The target was a DUF357 domain-containing protein from Nanoarchaeota.

Target sequence: MDINIEELLYYLNREYDKLNKIFSDIRFFNRNIEDYVRSYYNDFLYFYDRKEYIKAFELENYIWGIIDILLNLKLIEVKEEYKKWFKLFI

Starting antibody Fv (heavy chain H:, light chain L:, each numbered sequentially): VH: QVQLVQSGAEVRKPGASVTVSCKTSGYTFTRDYIVWVRQAPGQGLEWMGVINPFTINTYFAQKFKGRVTLTRDTSTSTVFMELSSLRSDDTAIYYCARDDPAFRTRPGDENETFWGQGTLVTVSS VL: DIVMTQSPLSLPVTPGEAASISCRSSQSLLFINGNNLLDWYLQKPGQSPQLLIYLASNRSTGVPHRFSGSGSGTEFTLKISRVEAEDVGVYYCMQSRGTPTFGQGTKVEIK

Backbone model:
């Protein structure tokens, strides 16, 4: 059984594009939270560039989980047009 | 002032392990990656691996996977490189260096790289 | 791994002459943002390496303007417009587009 690399890359690249847009404009209201999230975003870019796609996929989902919660707790701000990508629960 | 200070020279027999420390000062330890590079006597530079001291994620050149472990201690701003199953061709000077992970995405800012003084590891039978 | 090939491997120069070192990669070093992920280092005798040029053409802090980098894709050049005695040492190119790798080094020395 082979991993479907084309499918993996499709999802990976889609979320890569979304995260790059978000992180170009994201505002954090807490410096420690910002440092935490940006360190993982730097790791994501690092592994993506080295074609470590399984690790990059792990990192992008970790980052999404974090920023999803942070937005719902109002600990970050993003452009209104990007909110369509988040899961709202409050 | 940014400074990376490495532990002293080591001598080991084949099959042993060695640990080299890299103590940093003059910047926020967790903001930049620490890279390890070695240089065998009379040879060129060889990239080994990198650690993000904040996330503890690591990445290694294929040659070193399974033999190199990178760890850190935030309370002392120190990174540790352990090389196991030593062979005589592991004899080299080992360097640590600071690397800015955002550097590739922001061209035009001045970029500085800081290196440790090097640590000689000698593996002899 | 991406293989980096430097030429020449030894470069004797007379002080005041220009010097040129080439570096060729087995794959393109061009990143999606337009940057070439190629750096140049100098290791002076008995010293740790020091960064000279980053992203193919940018001088690191404190590097004299006589050093310049150029090139794109797979072909890169480091030029020293007027070699000085303190420029002796071994010059390395390094790529970071993939797993970082160094060229073999070019030893620059005064003849």
């Amino acid at each position: 059984m082979d991993i479907n690399i084309e499918e993996l890359l499709y999802y990976l690249n889609r979320e890569y594009d979304k995260l790059n847009k978000i992180f170009s404009d994201i505002r954090f209201f807490n410096r420690n939270i910002e440092d935490y999230v940006r360190s993982y975003y730097n790791d994501f870019l690092y592994f993506y560039d080295r074609k470590e796609y399984i690790k990059a996929f792990e990192l992008e989902n970790y980052i999404w989980g974090i920023i999803d919660i942070l937005l719902n707790l109002k600990l970050i701000e993003v452009k209104e047009e990007y909110k369509k990508w988040f899961k709202l629960f409050i | 002032q940014v400074q990376l200070v490495q532990s002293g020279a080591e001598v080991r027999k084949p099959g042993a392990s060695v640990t080299v420390s890299c103590k940093t000062s003059g910047y926020t330890f967790t903001r930049d990656y620490i890279v390890w590079v070695r240089q065998a006597p009379g040879q060129g530079l060889e990239w080994m691996g990198v650690i993000n001291p904040f996330t503890i994620n690591t990445y290694f050149a294929q040659k070193f996977k399974g033999r190199v472990t990178l760890t850190r201690d935030t309370s002392t701003s120190t990174v540790f490189m352990e090389l196991s199953s030593l062979r005589s061709d592991d004899t080299a000077i080992y360097y640590c260096a600071r690397d800015d992970p955002a550097f590739r995405t922001r061209p035009g800012d001045e970029n500085e790289t800081f290196w440790g003084q090097g640590t000689l590891v000698t593996v002899s039978s | 791994d991406i293989v980096m090939t430097q030429s020449p491997l030894s470069l004797p120069v007379t002080p005041g002459e220009a010097a040129s070192i080439s570096c060729r990669s087995s794959q393109s070093l061009l990143f999606i943002n337009g940057n070439n992920l190629l750096d140049w280092y100098l290791q002076k005798p008995g010293q740790s390496p020091q960064l000279l040029i980053y992203l193919a053409s940018n001088r690191s802090t404190g590097v004299p303007h006589r050093f310049s980098g150029s090139g794109s894709g797979t072909e890169f050049t480091l030029k020293i417009s007027r070699v000085e005695a303190e420029d002796v040492g071994v010059y390395y190119c390094m790529q970071s587009r993939g797993t970082p790798t160094f060229g073999q080094g070019t030893k620059v020395e005064i003849k």

All structures and binding outcomes here were predicted by computation, and none came from an assay.

The first design carried H:Y33L + H:N52Q + L:S96N. In the starting Fv, which served as the template, H:Y33 lay against target Y46 and hydrogen-bonded to D43 and the backbone of N42 and D43 (unprefixed residues are the target's). H:N52 hydrogen-bonded to S39 and D43, and the backbone of L:S96 to R50. Predicted affinity decreased sharply relative to the template. No reliable binding mode emerged. Leucine lacks the tyrosine hydroxyl and glutamine is longer than asparagine, so the network around D43 may have been disrupted, although no replacement was isolated.

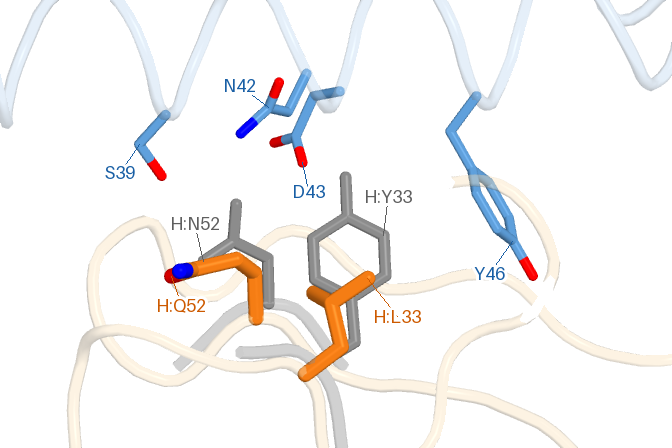
H:Y33L and H:N52Q overlaid on the template pose near S39, N42, D43 and Y46, with old side chains gray, new ones orange and target residues blue. Only one of the repeated predictions is pictured each time, with dashes for its possible hydrogen bonds; some don't hold up in repeat predictions, and the text doesn't count them.

H:T55W replaced a CDR-H2 threonine that sat against S39, Y40 and D43 and hydrogen-bonded to D43. Introduced into the template, it gave a severely compromised predicted affinity. The complex could not be modelled with confidence. The indole was probably too bulky for a site so close to the target helix, and it also removed the hydroxyl that served D43.

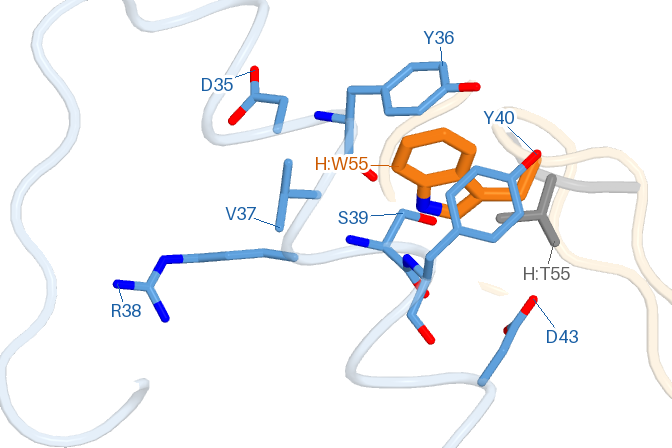
H:T55W overlaid on the template pose near Y36, S39, Y40 and D43.

The next design combined H:R31W + H:Y59N + L:S96K. H:R31 lay near the like charge of target R31, H:Y59 rested against Y46, F47, R50 and E52, and L:S96 bonded to R50 through its backbone. The combination greatly impaired predicted binding and left the pose uncertain. Loss of the broad aromatic surface of H:Y59 and a new positive charge near R50 were both plausible causes, but they could not be separated.

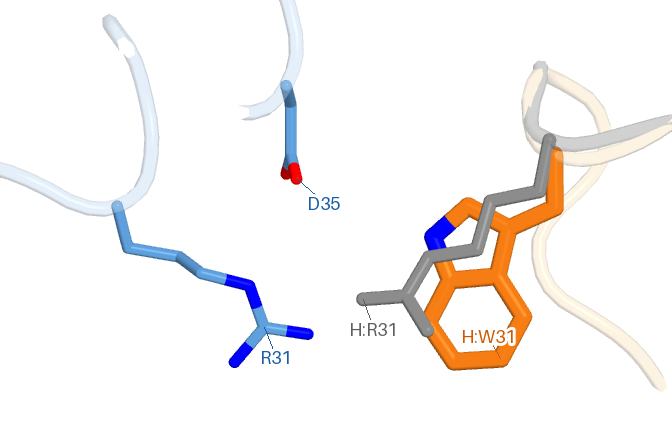
H:R31W overlaid on the template pose near target R31 and D35.

H:F54L altered the CDR-H2 residue that lay against Y36 and S39. With this replacement, predicted binding came out stronger than for the template. Leucine kept both partners, and elsewhere H:R104 was no longer close to the like charge of R50. A branched aliphatic side chain may have fitted this helical surface better than a rigid ring. The design became the template.

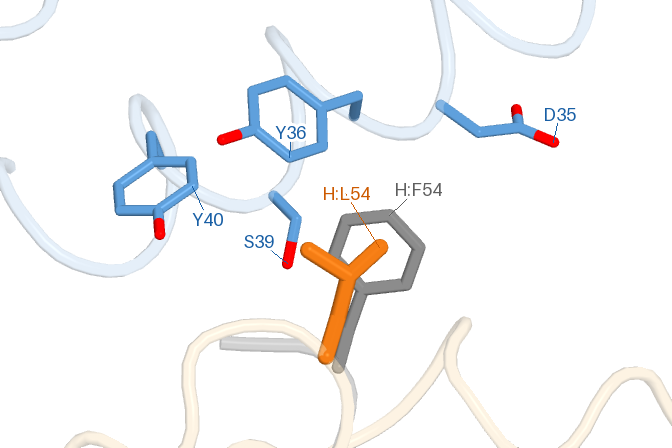
H:F54L beside Y36 and S39.

L:R97N replaced a CDR-L3 arginine that hydrogen-bonded to the backbone of D49. The expectation from the model was that it weakened binding greatly. No dependable pose was obtained. Asparagine may have disturbed the local loop conformation, but the lost contact alone did not explain so large an effect.

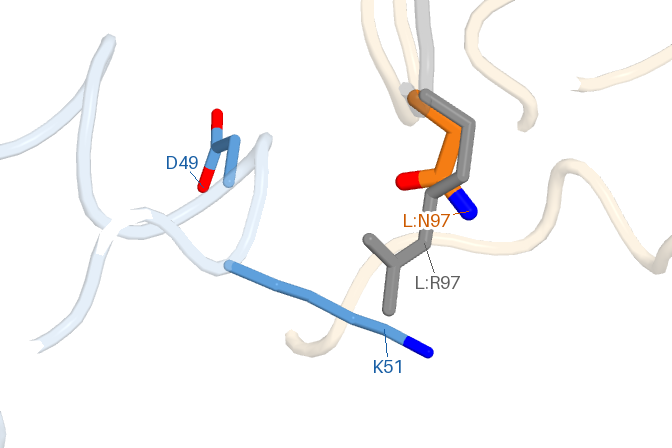
L:R97N overlaid on the template pose near D49 and K51.

The following design was H:A102N + L:I32W + L:L37N. H:A102 in CDR-H3 only grazed N42, while in CDR-L1, L:I32 lay against Y16 and L:L37 made no persistent target contact. Predicted affinity increased relative to the template. H:N102 hydrogen-bonded to N42, L:W32 covered both Y16 and N20, and L:N37 remained out of contact. Elsewhere, H:R31 settled against D35, H:R106 against R38, and L:R97 formed a salt bridge with D49. The amide pairing and the larger aromatic surface both seemed suited to their sites, though neither could be credited individually. All three replacements entered the template.

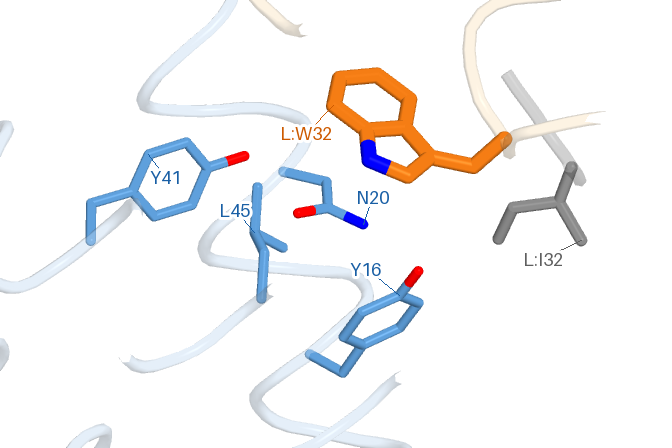
L:I32W near Y16 and N20, with the previous binder overlaid on the new pose.

In H:Y33P + H:T55I + L:G98R, both heavy-chain residues had been hydrogen-bond partners of D43, and the backbone of L:G98 had bonded to R50. Together the replacements gave a heavily compromised predicted affinity, with no credible pose. Neither proline nor isoleucine can offer a side-chain hydrogen bond, so D43 probably lost much of its support. An arginine introduced near R50 may have added repulsion.

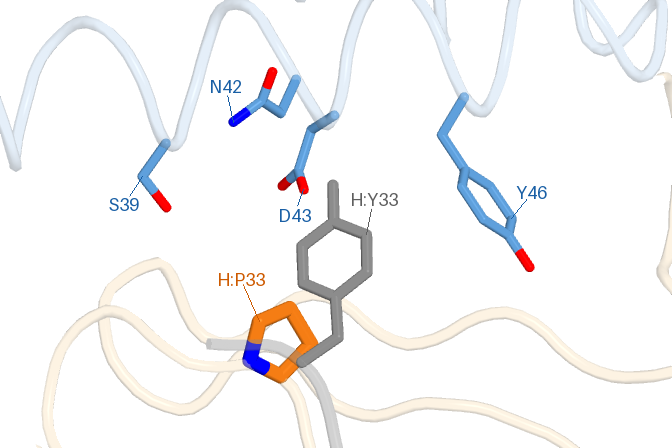
H:Y33P overlaid on the template pose near S39, N42, D43 and Y46.

H:D109A removed a CDR-H3 carboxylate that had no steady contact with the target. It did not appreciably move predicted binding, and the template was retained. Alanine was likewise out of contact, as would suit a position outside the interface. The packing of H:R31 on D35 disappeared without evident cost.

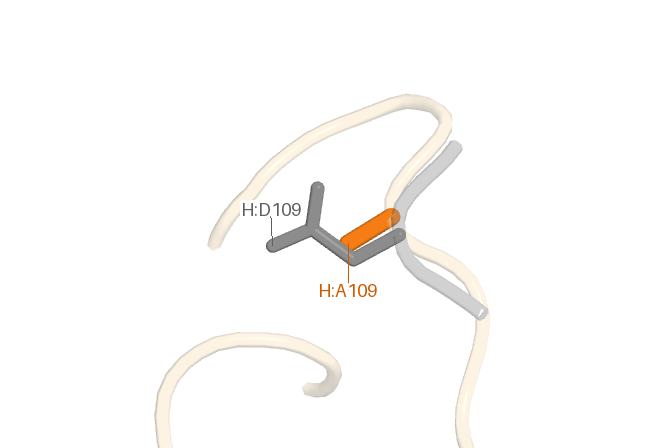
H:D109A, with no target residue near enough to be drawn.

H:Y59F deleted the hydroxyl from the tyrosine that lay against Y46, F47, R50 and E52. Predicted binding came out weaker than for the template. Phenylalanine kept the same partners, and H:R31 again left D35, a change the previous design had tolerated. The contacts therefore did not explain the loss. The hydroxyl may simply have suited the charged surroundings of R50 and E52 better than a bare ring.

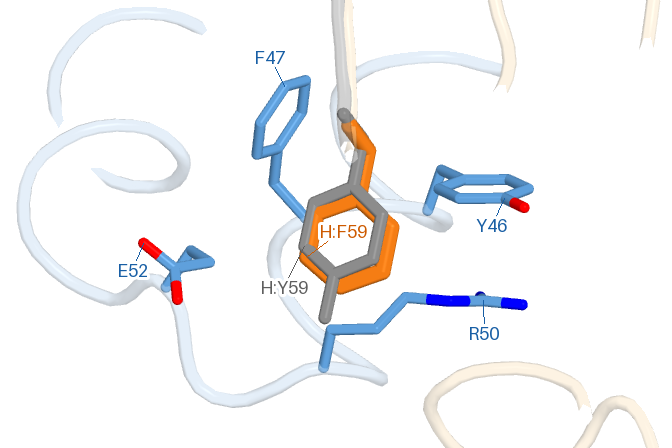
H:Y59F among Y46, F47, R50 and E52.

H:R106Y replaced a CDR-H3 arginine that lay against R38 despite their shared charge. Modelling suggested that it left binding essentially unchanged, and it was not adopted. Tyrosine still packed against R38, while the contact between H:R31 and D35 was again absent. Removing the like charge brought no clear benefit, perhaps because the pair was peripheral and exposed to solvent.

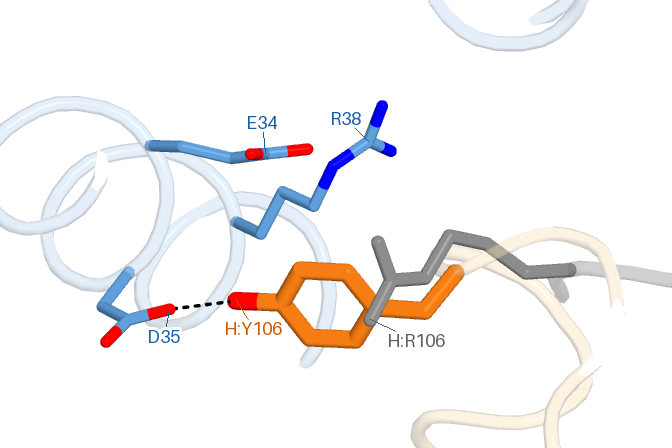
H:R106Y near E34, D35 and R38.

L:F31H changed the CDR-L1 phenylalanine that rested against D49. Predicted affinity increased relative to the template. Histidine hydrogen-bonded to D49, and H:R106 no longer packed against R38. The likely explanation was that the imidazole preserved a flat ring while giving the carboxylate a polar partner, which phenylalanine could not. This design became the template.

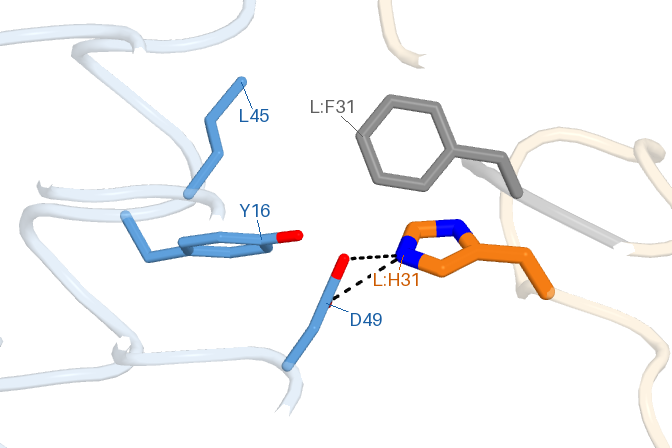
L:F31H near Y16, L45 and D49.

Another design carried H:Y33E + H:R106E + L:T99N. H:Y33 still engaged N42, D43 and Y46, H:R106 now had no lasting contact, and L:T99 in CDR-L3 only brushed R50. Introduced into the template, the set gave a drastically compromised predicted affinity, and the Fv could not be placed reliably. H:Y33E was the most plausible cause, since it would have set a negative charge beside D43 and removed the ring from Y46, but it was not tested alone.

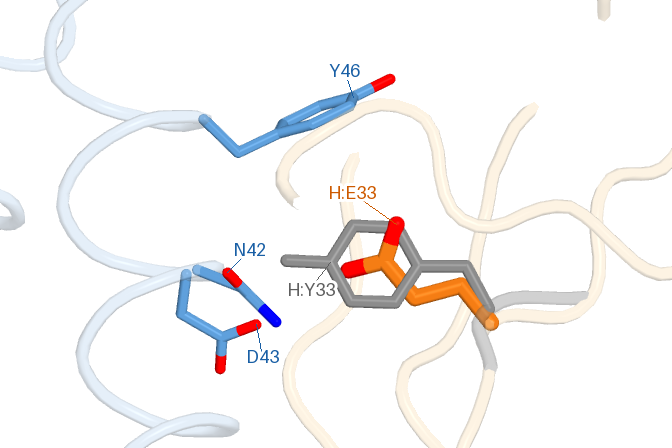
H:Y33E overlaid on the template pose near N42, D43 and Y46.

H:L54A shortened the leucine that lay against Y36 and S39. This replacement impaired predicted binding. Alanine lost Y36 and hardly reached S39. Taken with the earlier comparison against phenylalanine, the result suggested that the site needed enough nonpolar bulk to reach Y36, and that leucine supplied it in the better shape.

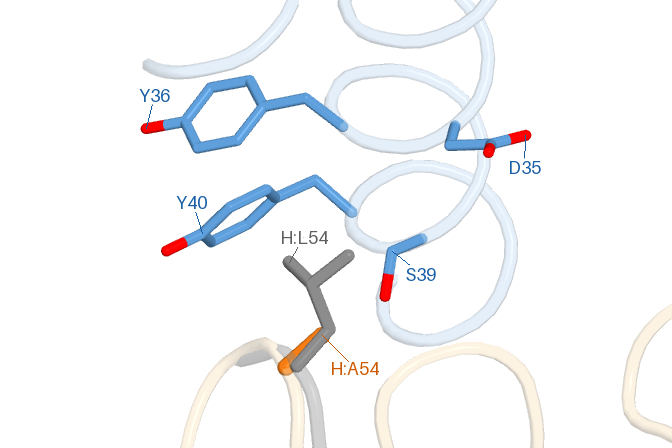
H:L54A near Y36 and S39.

H:L54F + H:R106I + L:R97L restored the original residue opposite Y36 and S39, changed the noncontacting H:R106, and removed the arginine that was salt-bridged to D49. With these replacements, predicted binding came out weaker than for the template. H:F54 kept the partners of leucine, H:I106 stayed out of contact, and L:L97 only skimmed D49 and R50. Added packing of H:N57 on D43 and of L:H31 on D49 did not compensate. The decline agreed with the earlier preference for leucine at H:54, although the lost salt bridge could also have contributed.

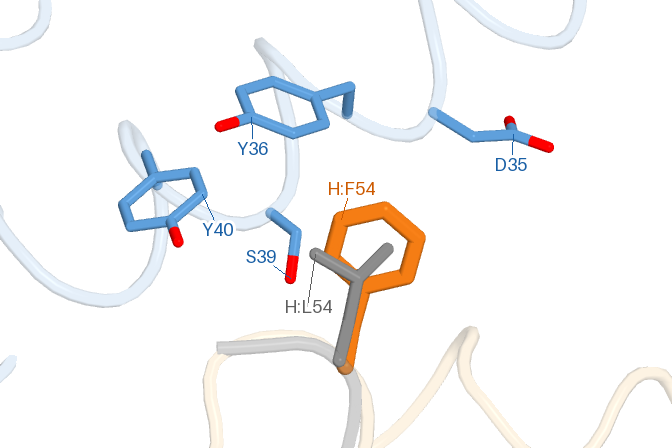
H:L54F near Y36 and S39.

L:G98S added a side chain to the CDR-L3 glycine whose backbone hydrogen-bonded to R50. The expectation was that it left binding about the same, and the template was kept. Serine preserved the bond. Because that interaction ran through the main chain, a small side chain could apparently be accommodated without adding anything.

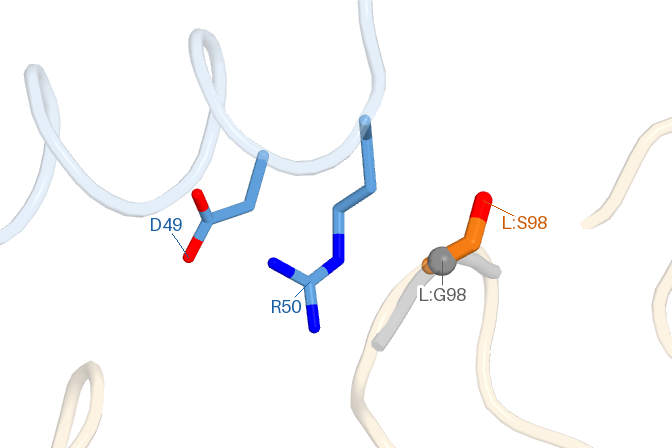
L:G98S near D49 and R50.

In H:D32Y + H:R106Y + L:R97L, neither heavy-chain residue had been in regular contact with the target, whereas L:R97 had formed the salt bridge with D49. Predicted affinity roughly matched that of the template, which was retained. H:Y32 stayed out of contact, H:Y106 just reached R38, and L:L97 lightly touched D49 and R50. The salt bridge thus appeared dispensable here, unless the tyrosines offset its loss. This pointed toward H:L54F as the cause of the decline in the other L:R97L design, and suggested that the earlier effect of L:R97N involved more than loss of the arginine.

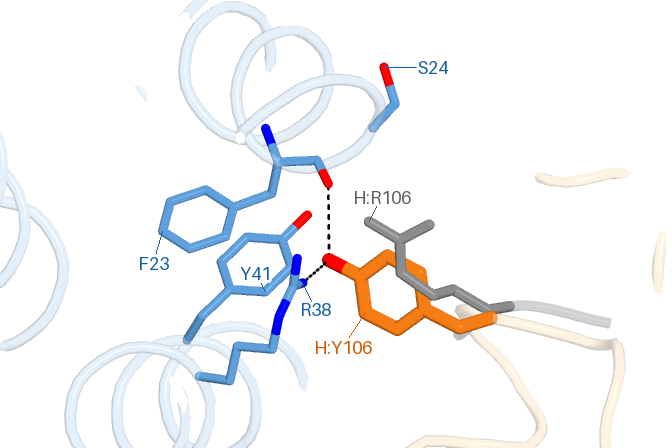
H:R106Y near F23, S24, R38 and Y41.

H:Y33I + H:L54H + H:T55W replaced the tyrosine that engaged N42, D43 and Y46, the leucine against Y36 and S39, and the threonine against S39, Y40 and D43. The combination gave a severely compromised predicted affinity and no trustworthy pose. H:T55W had produced a similar collapse alone and may have been sufficient here, so little could be concluded about the other two replacements.

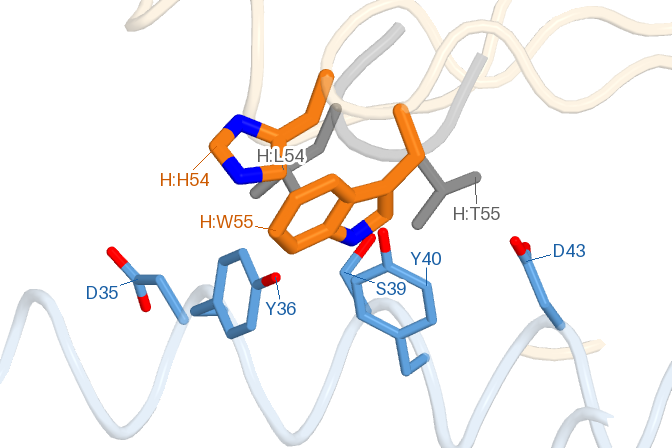
H:T55W and H:L54H overlaid on the template pose near Y36, S39, Y40 and D43.

The best design overall was the template carrying H:F54L + H:A102N + L:F31H + L:I32W + L:L37N. It was predicted to bind far more strongly than the starting Fv, with a confidently modelled interface in which H:R31 also formed a salt bridge with D35 and L:W32 hydrogen-bonded to Y16.

Final sequence: VH: QVQLVQSGAEVRKPGASVTVSCKTSGYTFTRDYIVWVRQAPGQGLEWMGVINPLTINTYFAQKFKGRVTLTRDTSTSTVFMELSSLRSDDTAIYYCARDDPNFRTRPGDENETFWGQGTLVTVSS VL: DIVMTQSPLSLPVTPGEAASISCRSSQSLLHWNGNNNLDWYLQKPGQSPQLLIYLASNRSTGVPHRFSGSGSGTEFTLKISRVEAEDVGVYYCMQSRGTPTFGQGTKVEIK

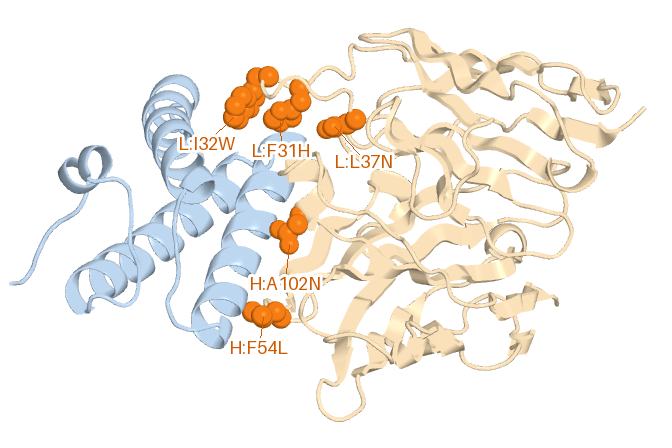
The final complex, with the target pale blue, the binder pale orange and side chains that differ from the start as orange spheres.

The predictions favored a binder that met the helical face from Y36 to R50 with closely fitted polar groups around D43 and hydrophobic packing on either side. H:Y33, H:N52, H:T55 and H:N57 supplied the hydrogen bonds to D43. Every design that altered H:Y33 or H:T55 lost its pose, although only H:T55W was examined alone. On one side, Y36 and S39 favored leucine at H:54 over phenylalanine or alanine. On the other, Y46, F47, R50 and E52 favored tyrosine at H:59, including its hydroxyl.

At D49 the predictions favored a hydrogen-bonding ring, histidine at L:31, while R50 was held by the backbone of L:S96 and L:G98. An amide at H:102 facing N42 and a large aromatic at L:32 against Y16 were favored as part of a set that included L:L37N. H:106 and H:109 tolerated the single replacements tried, as did L:98 with serine, but offered no gain. The changes to avoid, on these predictions, were bulk at H:55, asparagine at L:97, trimming of H:54 or H:59, and probably any loss of hydrogen-bond donors or added negative charge beside D43.